Engineer: How does a small helical binder grip a surface where acidic side chains lie among leucines and phenylalanines? It has to cover the greasy patches without leaving buried charges unpaired. The target is a DUF2935 domain-containing protein from Macrococcus.

Target sequence: MNNWLDTNHSFELNPFNRLILYKIYHILEKLDPLNVEMHRLHQKIVRDGLDSQNHILLEELALEYEKIPSHVTEFVEAVIRMYVHMTKSYTALTKSEIEVLKDHPYFSFLGFNLNEETDYELYAFFYLQEMHHYEGKIDLSLFSTLSKKPLGIKAYQLMLDVYEYHKINTYLSFEVLCKILK

Starting binder: SEPEAKYIKIRLVRMANKFRERYGVNPAEEALVEGALQQALRMLAEGLYTEDELMSFLRKALQAIKRARQ

In silico complex, binder last:
Amino acid sequence: MNNWLDTNHSFELNPFNRLILYKIYHILEKLDPLNVEMHRLHQKIVRDGLDSQNHILLEELALEYEKIPSHVTEFVEAVIRMYVHMTKSYTALTKSEIEVLKDHPYFSFLGFNLNEETDYELYAFFYLQEMHHYEGKIDLSLFSTLSKKPLGIKAYQLMLDVYEYHKINTYLSFEVLCKILK
Amino acid sequence: SEPEAKYIKIRLVRMANKFRERYGVNPAEEALVEGALQQALRMLAEGLYTEDELMSFLRKALQAIKRARQ
């Protein structure tokens, strides 16, 4: 496996970018005491033109600051919209119909696998819990528990494939809900 | 709070997963990565550390694992 940082190794900084980065690292040294040694190291690299070491400037940025791809956010939002629609549709079912569906493992939104689908889970949490989208319109009680096994992306996609044919309806019928949860 | 703790947990797991994806890990390194992650999660559960402190701990541990393969 290639170490992409090593294969792109040294890069040059023009004098303007060098000045900007130096000033930013100098500010960070004063405002971010947990990482002061790193900020001082970065300052030396940019100030003294140690360009063979520029790869060090990129190491800490790669892990936690990567963007979440648009296909992930779009998928998460599509799954959530489907569950909001299903939740609304549950209110129109008879007592016997709800009794059939309520114990189904896919009945409520469970989120995504924390270890294998981490970007999906992060975005779902942000979207629902931080931004409060659909507050009161989707049951999040099981989403917040650590003991439930989420369905996984493939299972959600199969549900979405059925749902997309029926999403124009104000309420999903019992028969449609059975097909989505199948 | 419980929602805040869950968010921090997701961020910690994400950092470990990004490390595994970017650098690849052999079985010995995987044990170290998992150990560092579990330590950060124990620290989270103690409630004595800020989000920044937890993220910094895990980041430094992972960077040390990467440097050790030199």
């Amino acid at each position: 496996m290639n170490n992409w940082l090593d294969t792109n190794h040294s890069f040059e900084l023009n004098p303007f970018n060098r000045l900007i980065l130096y000033k930013i690292y100098h500010i960070l040294e004063k405002l971010d005491p947990l990482n002061v040694e790193m900020h001082r190291l970065h300052q030396k690299i940019v100030r003294d033109g140690l360009d063979s070491q520029n790869h060090i400037l990129l190491e800490e940025l790669a892990l936690e600051y990567e963007k979440i791809p648009s296909h992930v956010t779009e998928f998460v939002e599509a799954v959530i919209r489907m569950y909001v629609h299903m939740t609304k549709s549950y209110t129109a079912l008879t007592k016997s119909e709800i009794e059939v569906l309520k114990d189904h493992p896919y009945f409520s939104f469970l989120g995504f696998n924390l270890n294998e689908e981490t970007d999906y889970e992060l975005y779902a949490f942000f979207y629902l819990q931080e931004m409060h989208h659909y507050e009161g319109k989707i049951d999040l009680s099981l989403f917040s528990t650590l003991s439930k096994k989420p369905l996984g992306i493939k299972a959600y996609q199969l549900m979405l494939d059925v749902y997309e044919y029926h999403k124009i309806n104000t309420y999903l019928s019992f028969e449609v809900l059975c097909k989505i949860l199948k | 709070s419980e929602p805040e703790a869950k968010y921090i947990k997701i961020r910690l797991v994400r950092m470990a997963n990004k490390f595994r994806e970017r650098y690849g890990v052999n079985p010995a390194e995987e044990a170290l990565v998992e150990g560092a992650l579990q330590q950060a999660l124990r620290m989270l559960a103690e409630g004595l550390y800020t989000e920044d402190e937890l993220m910094s701990f895990l980041r430094k541990a992972l960077q040390a694992i990467k440097r050790a393969r030199q």

Analyst: The structures here are computed, so every effect on binding is a prediction, not a measurement. The 70-residue binder meets the target through its first and third helices. The starting design is our reference until a candidate improves on it.

Engineer: What happens with Arg14Lys+Phe19Val in the binder's first helix?

Analyst: Arg14 hydrogen-bonds to the target's backbone at Glu64 and Glu66, rests against Thr118 and Leu122, and forms a salt bridge with Asp119. Phe19 only grazes the target's Leu63. The pair is computed to be strongly unfavorable, with no reliable binding pose. Lysine keeps the charge but offers fewer hydrogen bonds than arginine, a plausible cause, though the smaller valine could also be responsible.

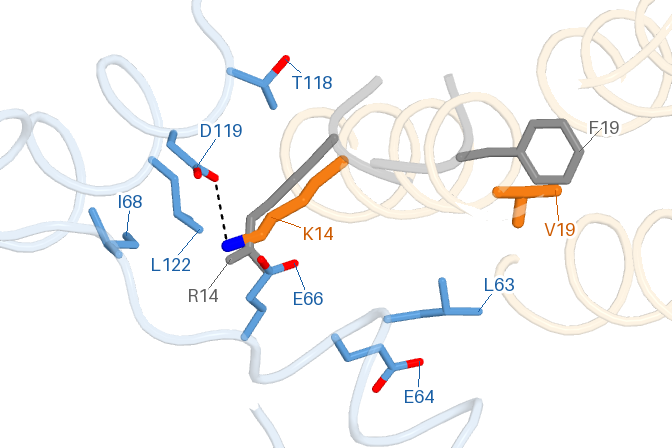
Arg14Lys+Phe19Val near target Leu63, Glu64, Glu66 and Asp119, with old side chains gray, new ones orange and target residues blue. Dashes in these pictures mark polar contacts in a single prediction; some don't hold up in repeat predictions, and the text doesn't count them.

Engineer: And Phe19Tyr+Leu62Arg?

Analyst: Phe19 brushes the target's Leu63, while Leu62, in the third helix, has no lasting target contact. This candidate is computed to be unfavorable, and its placement is uncertain. Adding polarity at two hydrophobic positions may disturb the binder's own packing, but the effects cannot be separated.

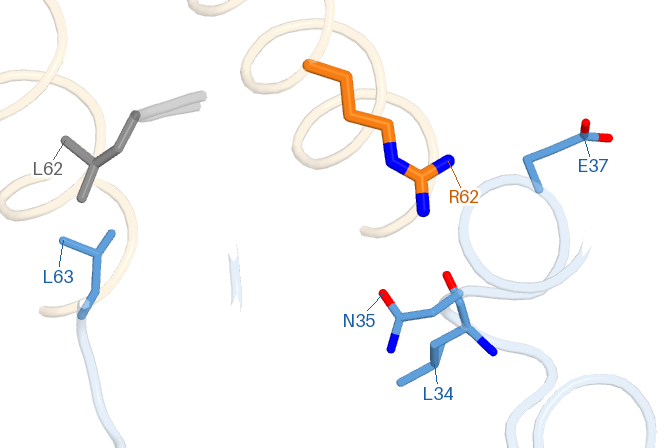
Leu62Arg, overlaid on the reference pose, near target Leu34, Asn35, Glu37 and Leu63.

Engineer: What does Lys6Ser do?

Analyst: Lys6, early in the first helix, pairs with the target's Glu121, lies against Phe125 and hydrogen-bonds to the Phe143 backbone. The mutation is computed to be neutral. Serine keeps only the Phe125 contact, while the binder's Tyr7 picks up the target's Phe126. Lysine's polar contacts appear to be dispensable.

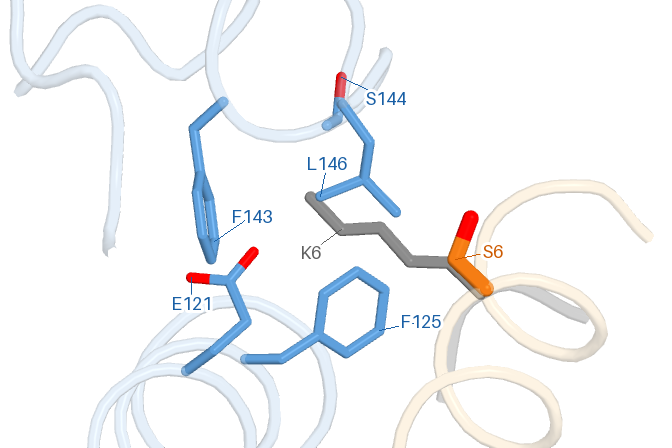
Lys6Ser beside target Glu121, Phe125 and Phe143.

Engineer: What about its neighbor, with Tyr7Val?

Analyst: Tyr7 leans on the target's Leu122 and Phe125. The computed result is essentially unchanged. Valine gives up Leu122 but still reaches Phe125, suggesting that a ring is not required here.

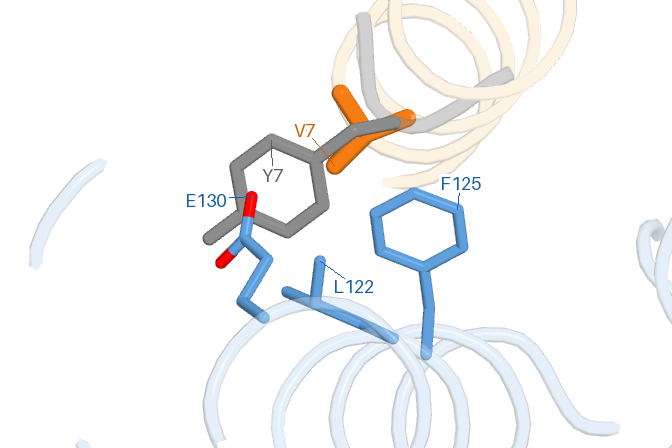
Tyr7Val with target Leu122, Phe125 and Glu130.

Engineer: How does Tyr23Ser fare?

Analyst: Tyr23, late in the first helix, skims the target's Leu5, Glu59 and Leu63. Serine is computed to be strongly unfavorable, and no dependable pose emerges. Such light contacts do not explain so large an effect, so the ring may help support the binder's shape.

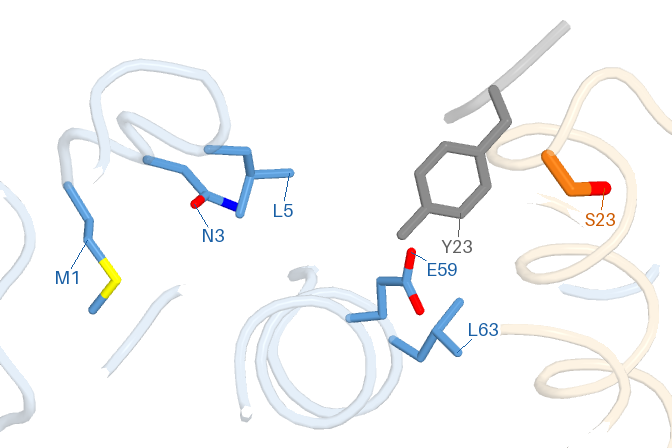
Tyr23Ser near target Leu5, Glu59 and Leu63.

Engineer: And Arg11Ile?

Analyst: Arg11, in the first helix, makes a salt bridge with the target's Glu64. This mutation is computed to be strongly unfavorable, leaving the binding mode unresolved. Isoleucine supplies neither charge nor side-chain hydrogen bonds, which probably suits this acidic spot poorly.

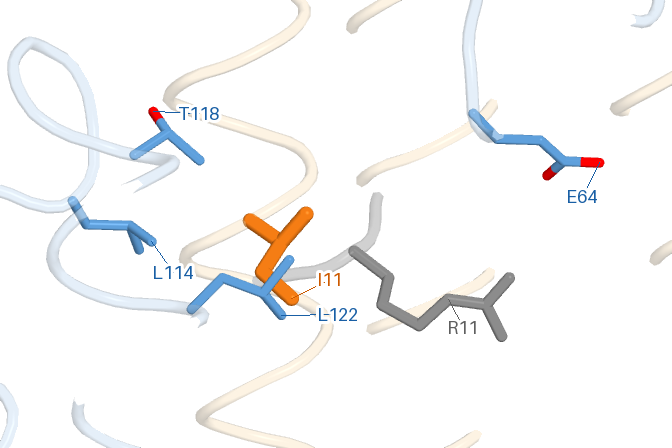
Arg11Ile, overlaid on the reference pose, near target Glu64, Leu114, Thr118 and Leu122.

Engineer: What comes of reversing a charge with Lys9Glu?

Analyst: Lys9 lies against the target's Leu114. The reversal is computed to be neutral. Glutamate just brushes target Leu114 and Leu146. Meanwhile, binder Lys6 loses its bonds to target Glu121 and Phe143, and binder Lys60 its bond to target Leu34. Position 9 seems peripheral, and those bonds expendable.

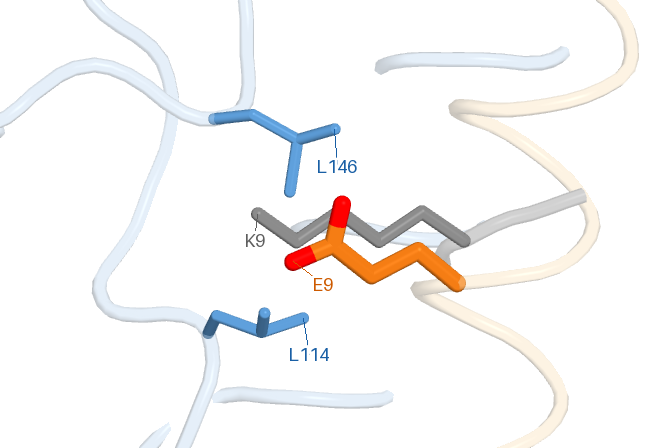
Lys9Glu beside target Leu114 and Leu146.

Engineer: What about Tyr7Arg?

Analyst: Tyr7 covers the target's Leu122 and Phe125. Arginine is computed to be favorable, and this candidate becomes the reference. It gives up Leu122, keeps Phe125 and forms a salt bridge with the target's Glu130. Since valine holds Phe125 without any gain, the added charge pair is the likely benefit.

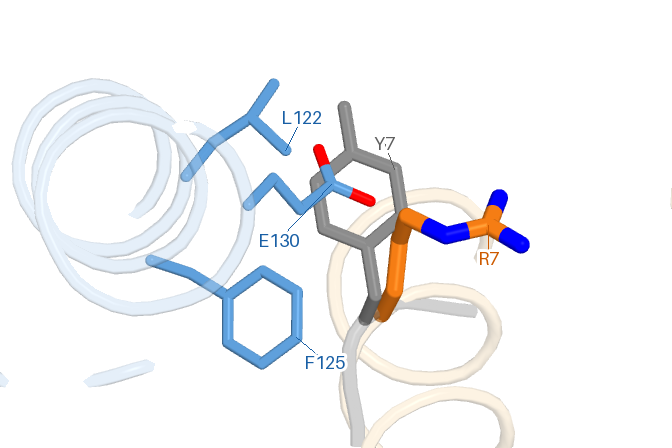
Tyr7Arg with target Leu122, Phe125 and Glu130.

Engineer: What if a hydroxyl is removed, with Tyr23Phe?

Analyst: In this reference, Tyr23 makes only glancing contact with the target's Glu59. The mutation is computed to be unfavorable. Phenylalanine grazes target Leu63 instead, and the binder's Arg59 loses a hydrogen bond to target Asn35. Since serine also fares poorly, both ring and hydroxyl seem to matter.

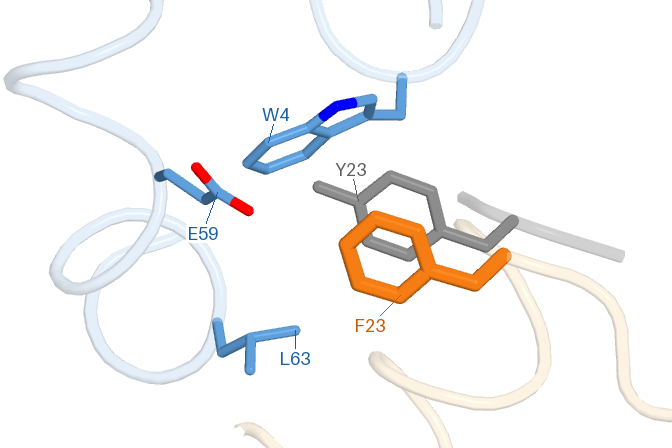
Tyr23Phe near target Trp4, Glu59 and Leu63.

Engineer: And Arg14Ser?

Analyst: Arg14 still links the target's Glu64 and Glu66 backbone with Asp119, while lying along Thr118 and Leu122. The computed effect is unfavorable, with no trustworthy pose. This mutation isolates position 14, and serine is presumably too short to span those partners, besides lacking the charge.

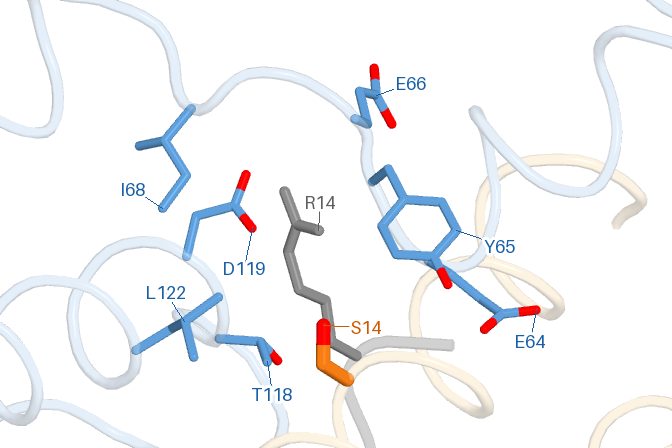
Arg14Ser among target Glu64, Glu66, Thr118, Asp119 and Leu122.

Engineer: How about Asn17Tyr, a helical turn further along?

Analyst: Asn17 hydrogen-bonds to the target's Thr118 and to the backbone of Asn115. Tyrosine is computed to be unfavorable, and the binder cannot be placed with confidence. A bulky ring probably cannot reproduce the close bonds of a compact amide.

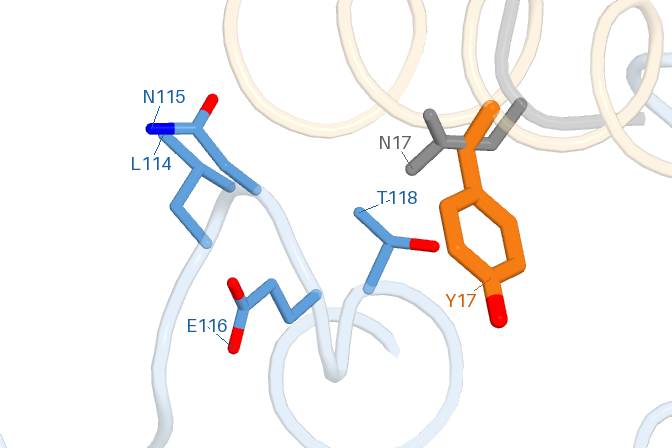
Asn17Tyr beside target Leu114, Asn115 and Thr118.

Engineer: What does Lys60Asn do in the third helix?

Analyst: Lys60 donates a hydrogen bond to the target's Leu34 backbone. The swap is computed to be neutral. Asparagine makes no persistent target contact, so that bond appears to add little, perhaps because water serves the backbone equally well.

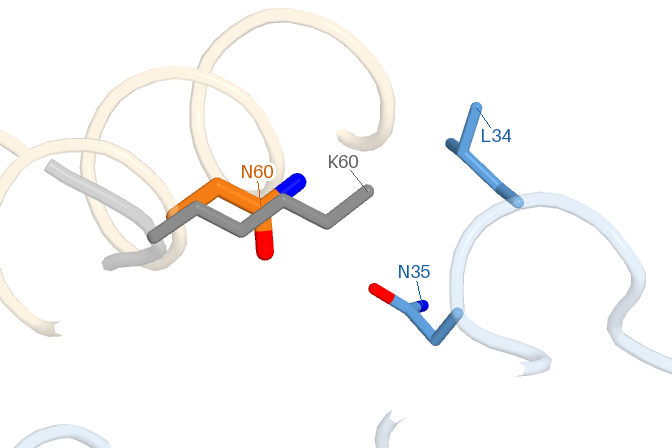
Lys60Asn near target Leu34 and Asn35.

Engineer: And Phe19Met+Gln63Arg?

Analyst: Phe19 now sits against the target's Leu63, and the binder's Gln63 grazes target Glu59. Together the mutations are computed to be unfavorable. Arg63 gains a salt bridge with target Glu60, but Met19 only skims Leu63. Binder Lys18 also loses Leu63, and binder Ser56 and Lys60 lose hydrogen bonds to target Asn35 and Leu34. Those losses may outweigh the new bridge, though neither mutation can be blamed individually.

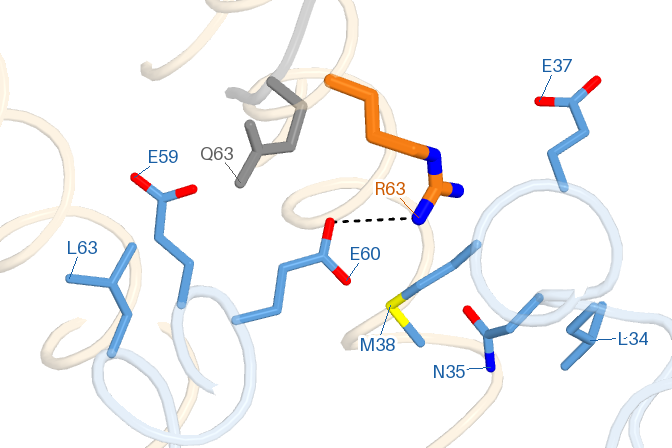
Gln63Arg near target Leu34, Asn35, Glu59, Glu60 and Leu63.

Engineer: What happens with Lys6Tyr+Arg7Tyr?

Analyst: Lys6 engages the target's Glu121, Phe125 and Phe143 backbone, while Arg7 contacts Phe125 and Glu130. This pair is computed to be favorable and becomes the reference. Tyr6 hydrogen-bonds to target Glu121 and nestles against it, Phe125, Phe143 and Ser144. Tyr7 trades the Glu130 bridge for Leu122. With position 7 restored, only Tyr6 distinguishes this candidate from the start, so it can be credited with the gain over that design. Its ring probably fills space that lysine and serine leave open.

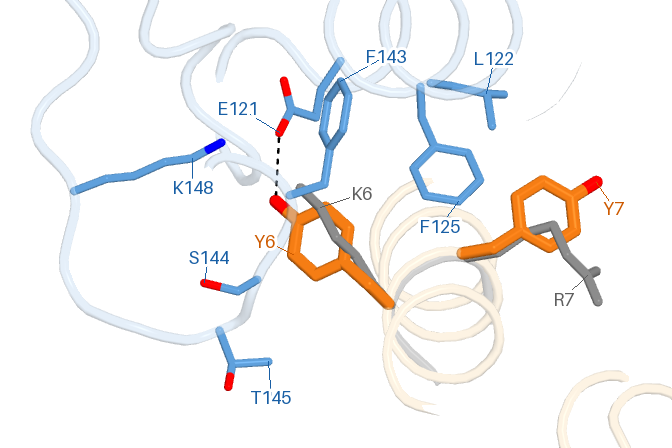
Lys6Tyr+Arg7Tyr against target Glu121, Leu122, Phe125, Phe143 and Ser144.

Engineer: How does Tyr23Ile turn out?

Analyst: Tyr23 has no consistent target contact in this reference. Isoleucine is computed to be strongly unfavorable, with no credible pose. Interface contacts do not account for this. All the replacements tried fit the idea that tyrosine helps hold the binder in a suitable shape.

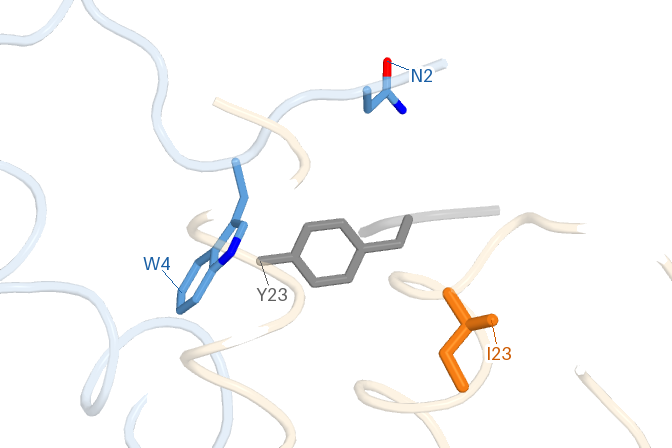
Tyr23Ile, overlaid on the reference pose, near target Asn2 and Trp4.

Engineer: And Pro3Ala, at the start of the first helix?

Analyst: Pro3 touches the target's Phe125 and Gln129. The computed outcome is neutral. Alanine retains Phe125 alone, suggesting that the Gln129 contact contributes little.

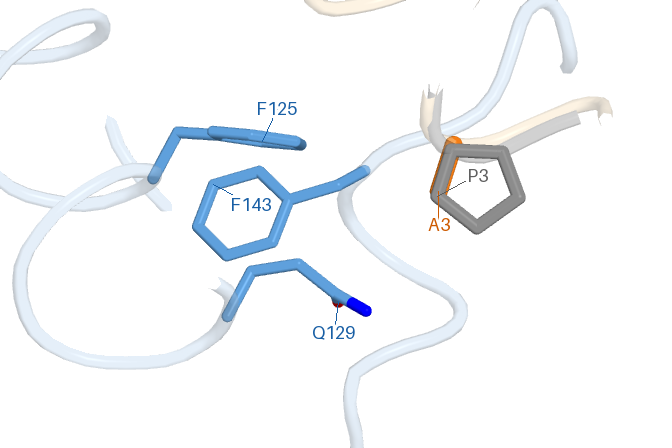
Pro3Ala near target Phe125, Gln129 and Phe143.

Engineer: What about Glu51Met?

Analyst: Glu51, in the third helix, makes no regular contact with the target. Methionine is computed to be favorable and is carried into the reference. It also stays clear of the target, so contacts offer no explanation. Removing a negative charge might ease long-range repulsion from the acidic site.

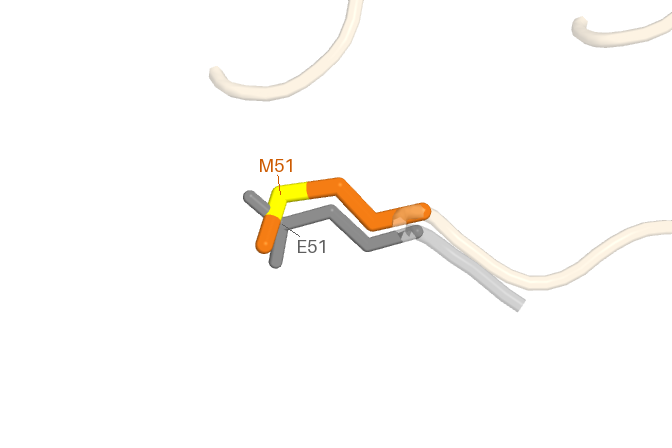
Glu51Met, with no target residue close enough to be drawn.

Engineer: And Leu48Lys?

Analyst: Leu48 sits in a binder loop, without stable target contact. This mutation is computed to be favorable and joins the reference. Lysine makes no steady contact either. Elsewhere, binder Arg11 gains a hydrogen bond to the target's Glu64 backbone and binder Ser56 settles against target Leu34, while binder Lys18 loses its packing against target Glu66. The effect is presumably indirect, through overall charge or a small shift in the helices.

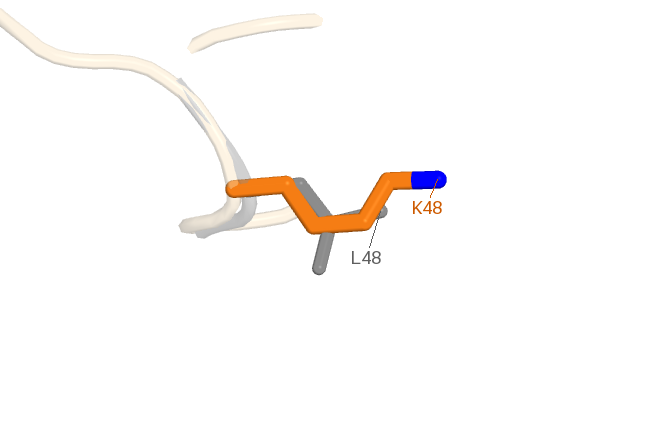
Leu48Lys, with no target residue close enough to be drawn.

Engineer: Which design comes out best overall?

Analyst: The one carrying Lys6Tyr+Leu48Lys+Glu51Met. It is computed to be strongly favorable relative to the start, with a confidently predicted interface.

Final binder: SEPEAYYIKIRLVRMANKFRERYGVNPAEEALVEGALQQALRMLAEGKYTMDELMSFLRKALQAIKRARQ

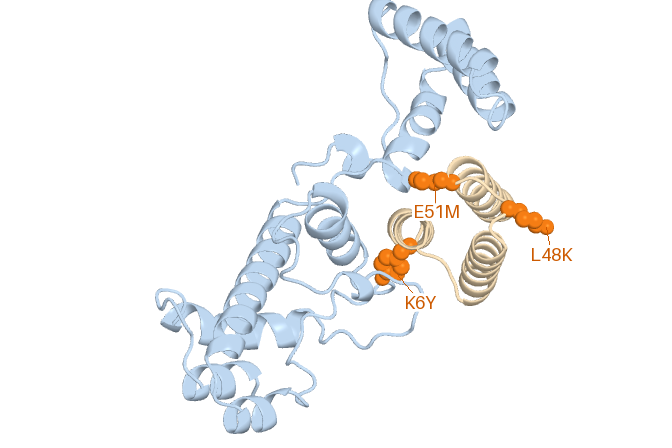
The final complex, with the target pale blue, the binder pale orange and side chains that differ from the start as orange spheres.

Engineer: So what does this target want from a binder?

Analyst: The predictions favor a first helix that matches both kinds of surface. For the hydrophobic patch, they favor tyrosine at binder position 6, with its ring against target Phe125 and Phe143 and its hydroxyl at Glu121. Position 7 accepts several side chains that reach Phe125. For the polar region, they favor Arg11 at target Glu64, Arg14 between the Glu66 backbone and Asp119, and a compact Asn17 at Asn115 and Thr118. They also favor keeping Tyr23, which hydrogen-bonds to target Glu59 in the final model.

Binder Ile10 covers target Leu114, Leu122 and Phe125, Lys18 pairs with target Glu66 and Asp119, and Arg59 with target Glu64, though none of these is tested by mutation. Binder positions 3, 9 and 60 tolerate the changes tried, and Lys48 and Met51 are favored away from the interface.

The predictions argue against stripping charge from binder positions 11 or 14, adding bulk at 17, or replacing Tyr23. Mutating Phe19 calls for caution too, since every candidate that does so is computed to be unfavorable, although always alongside another mutation.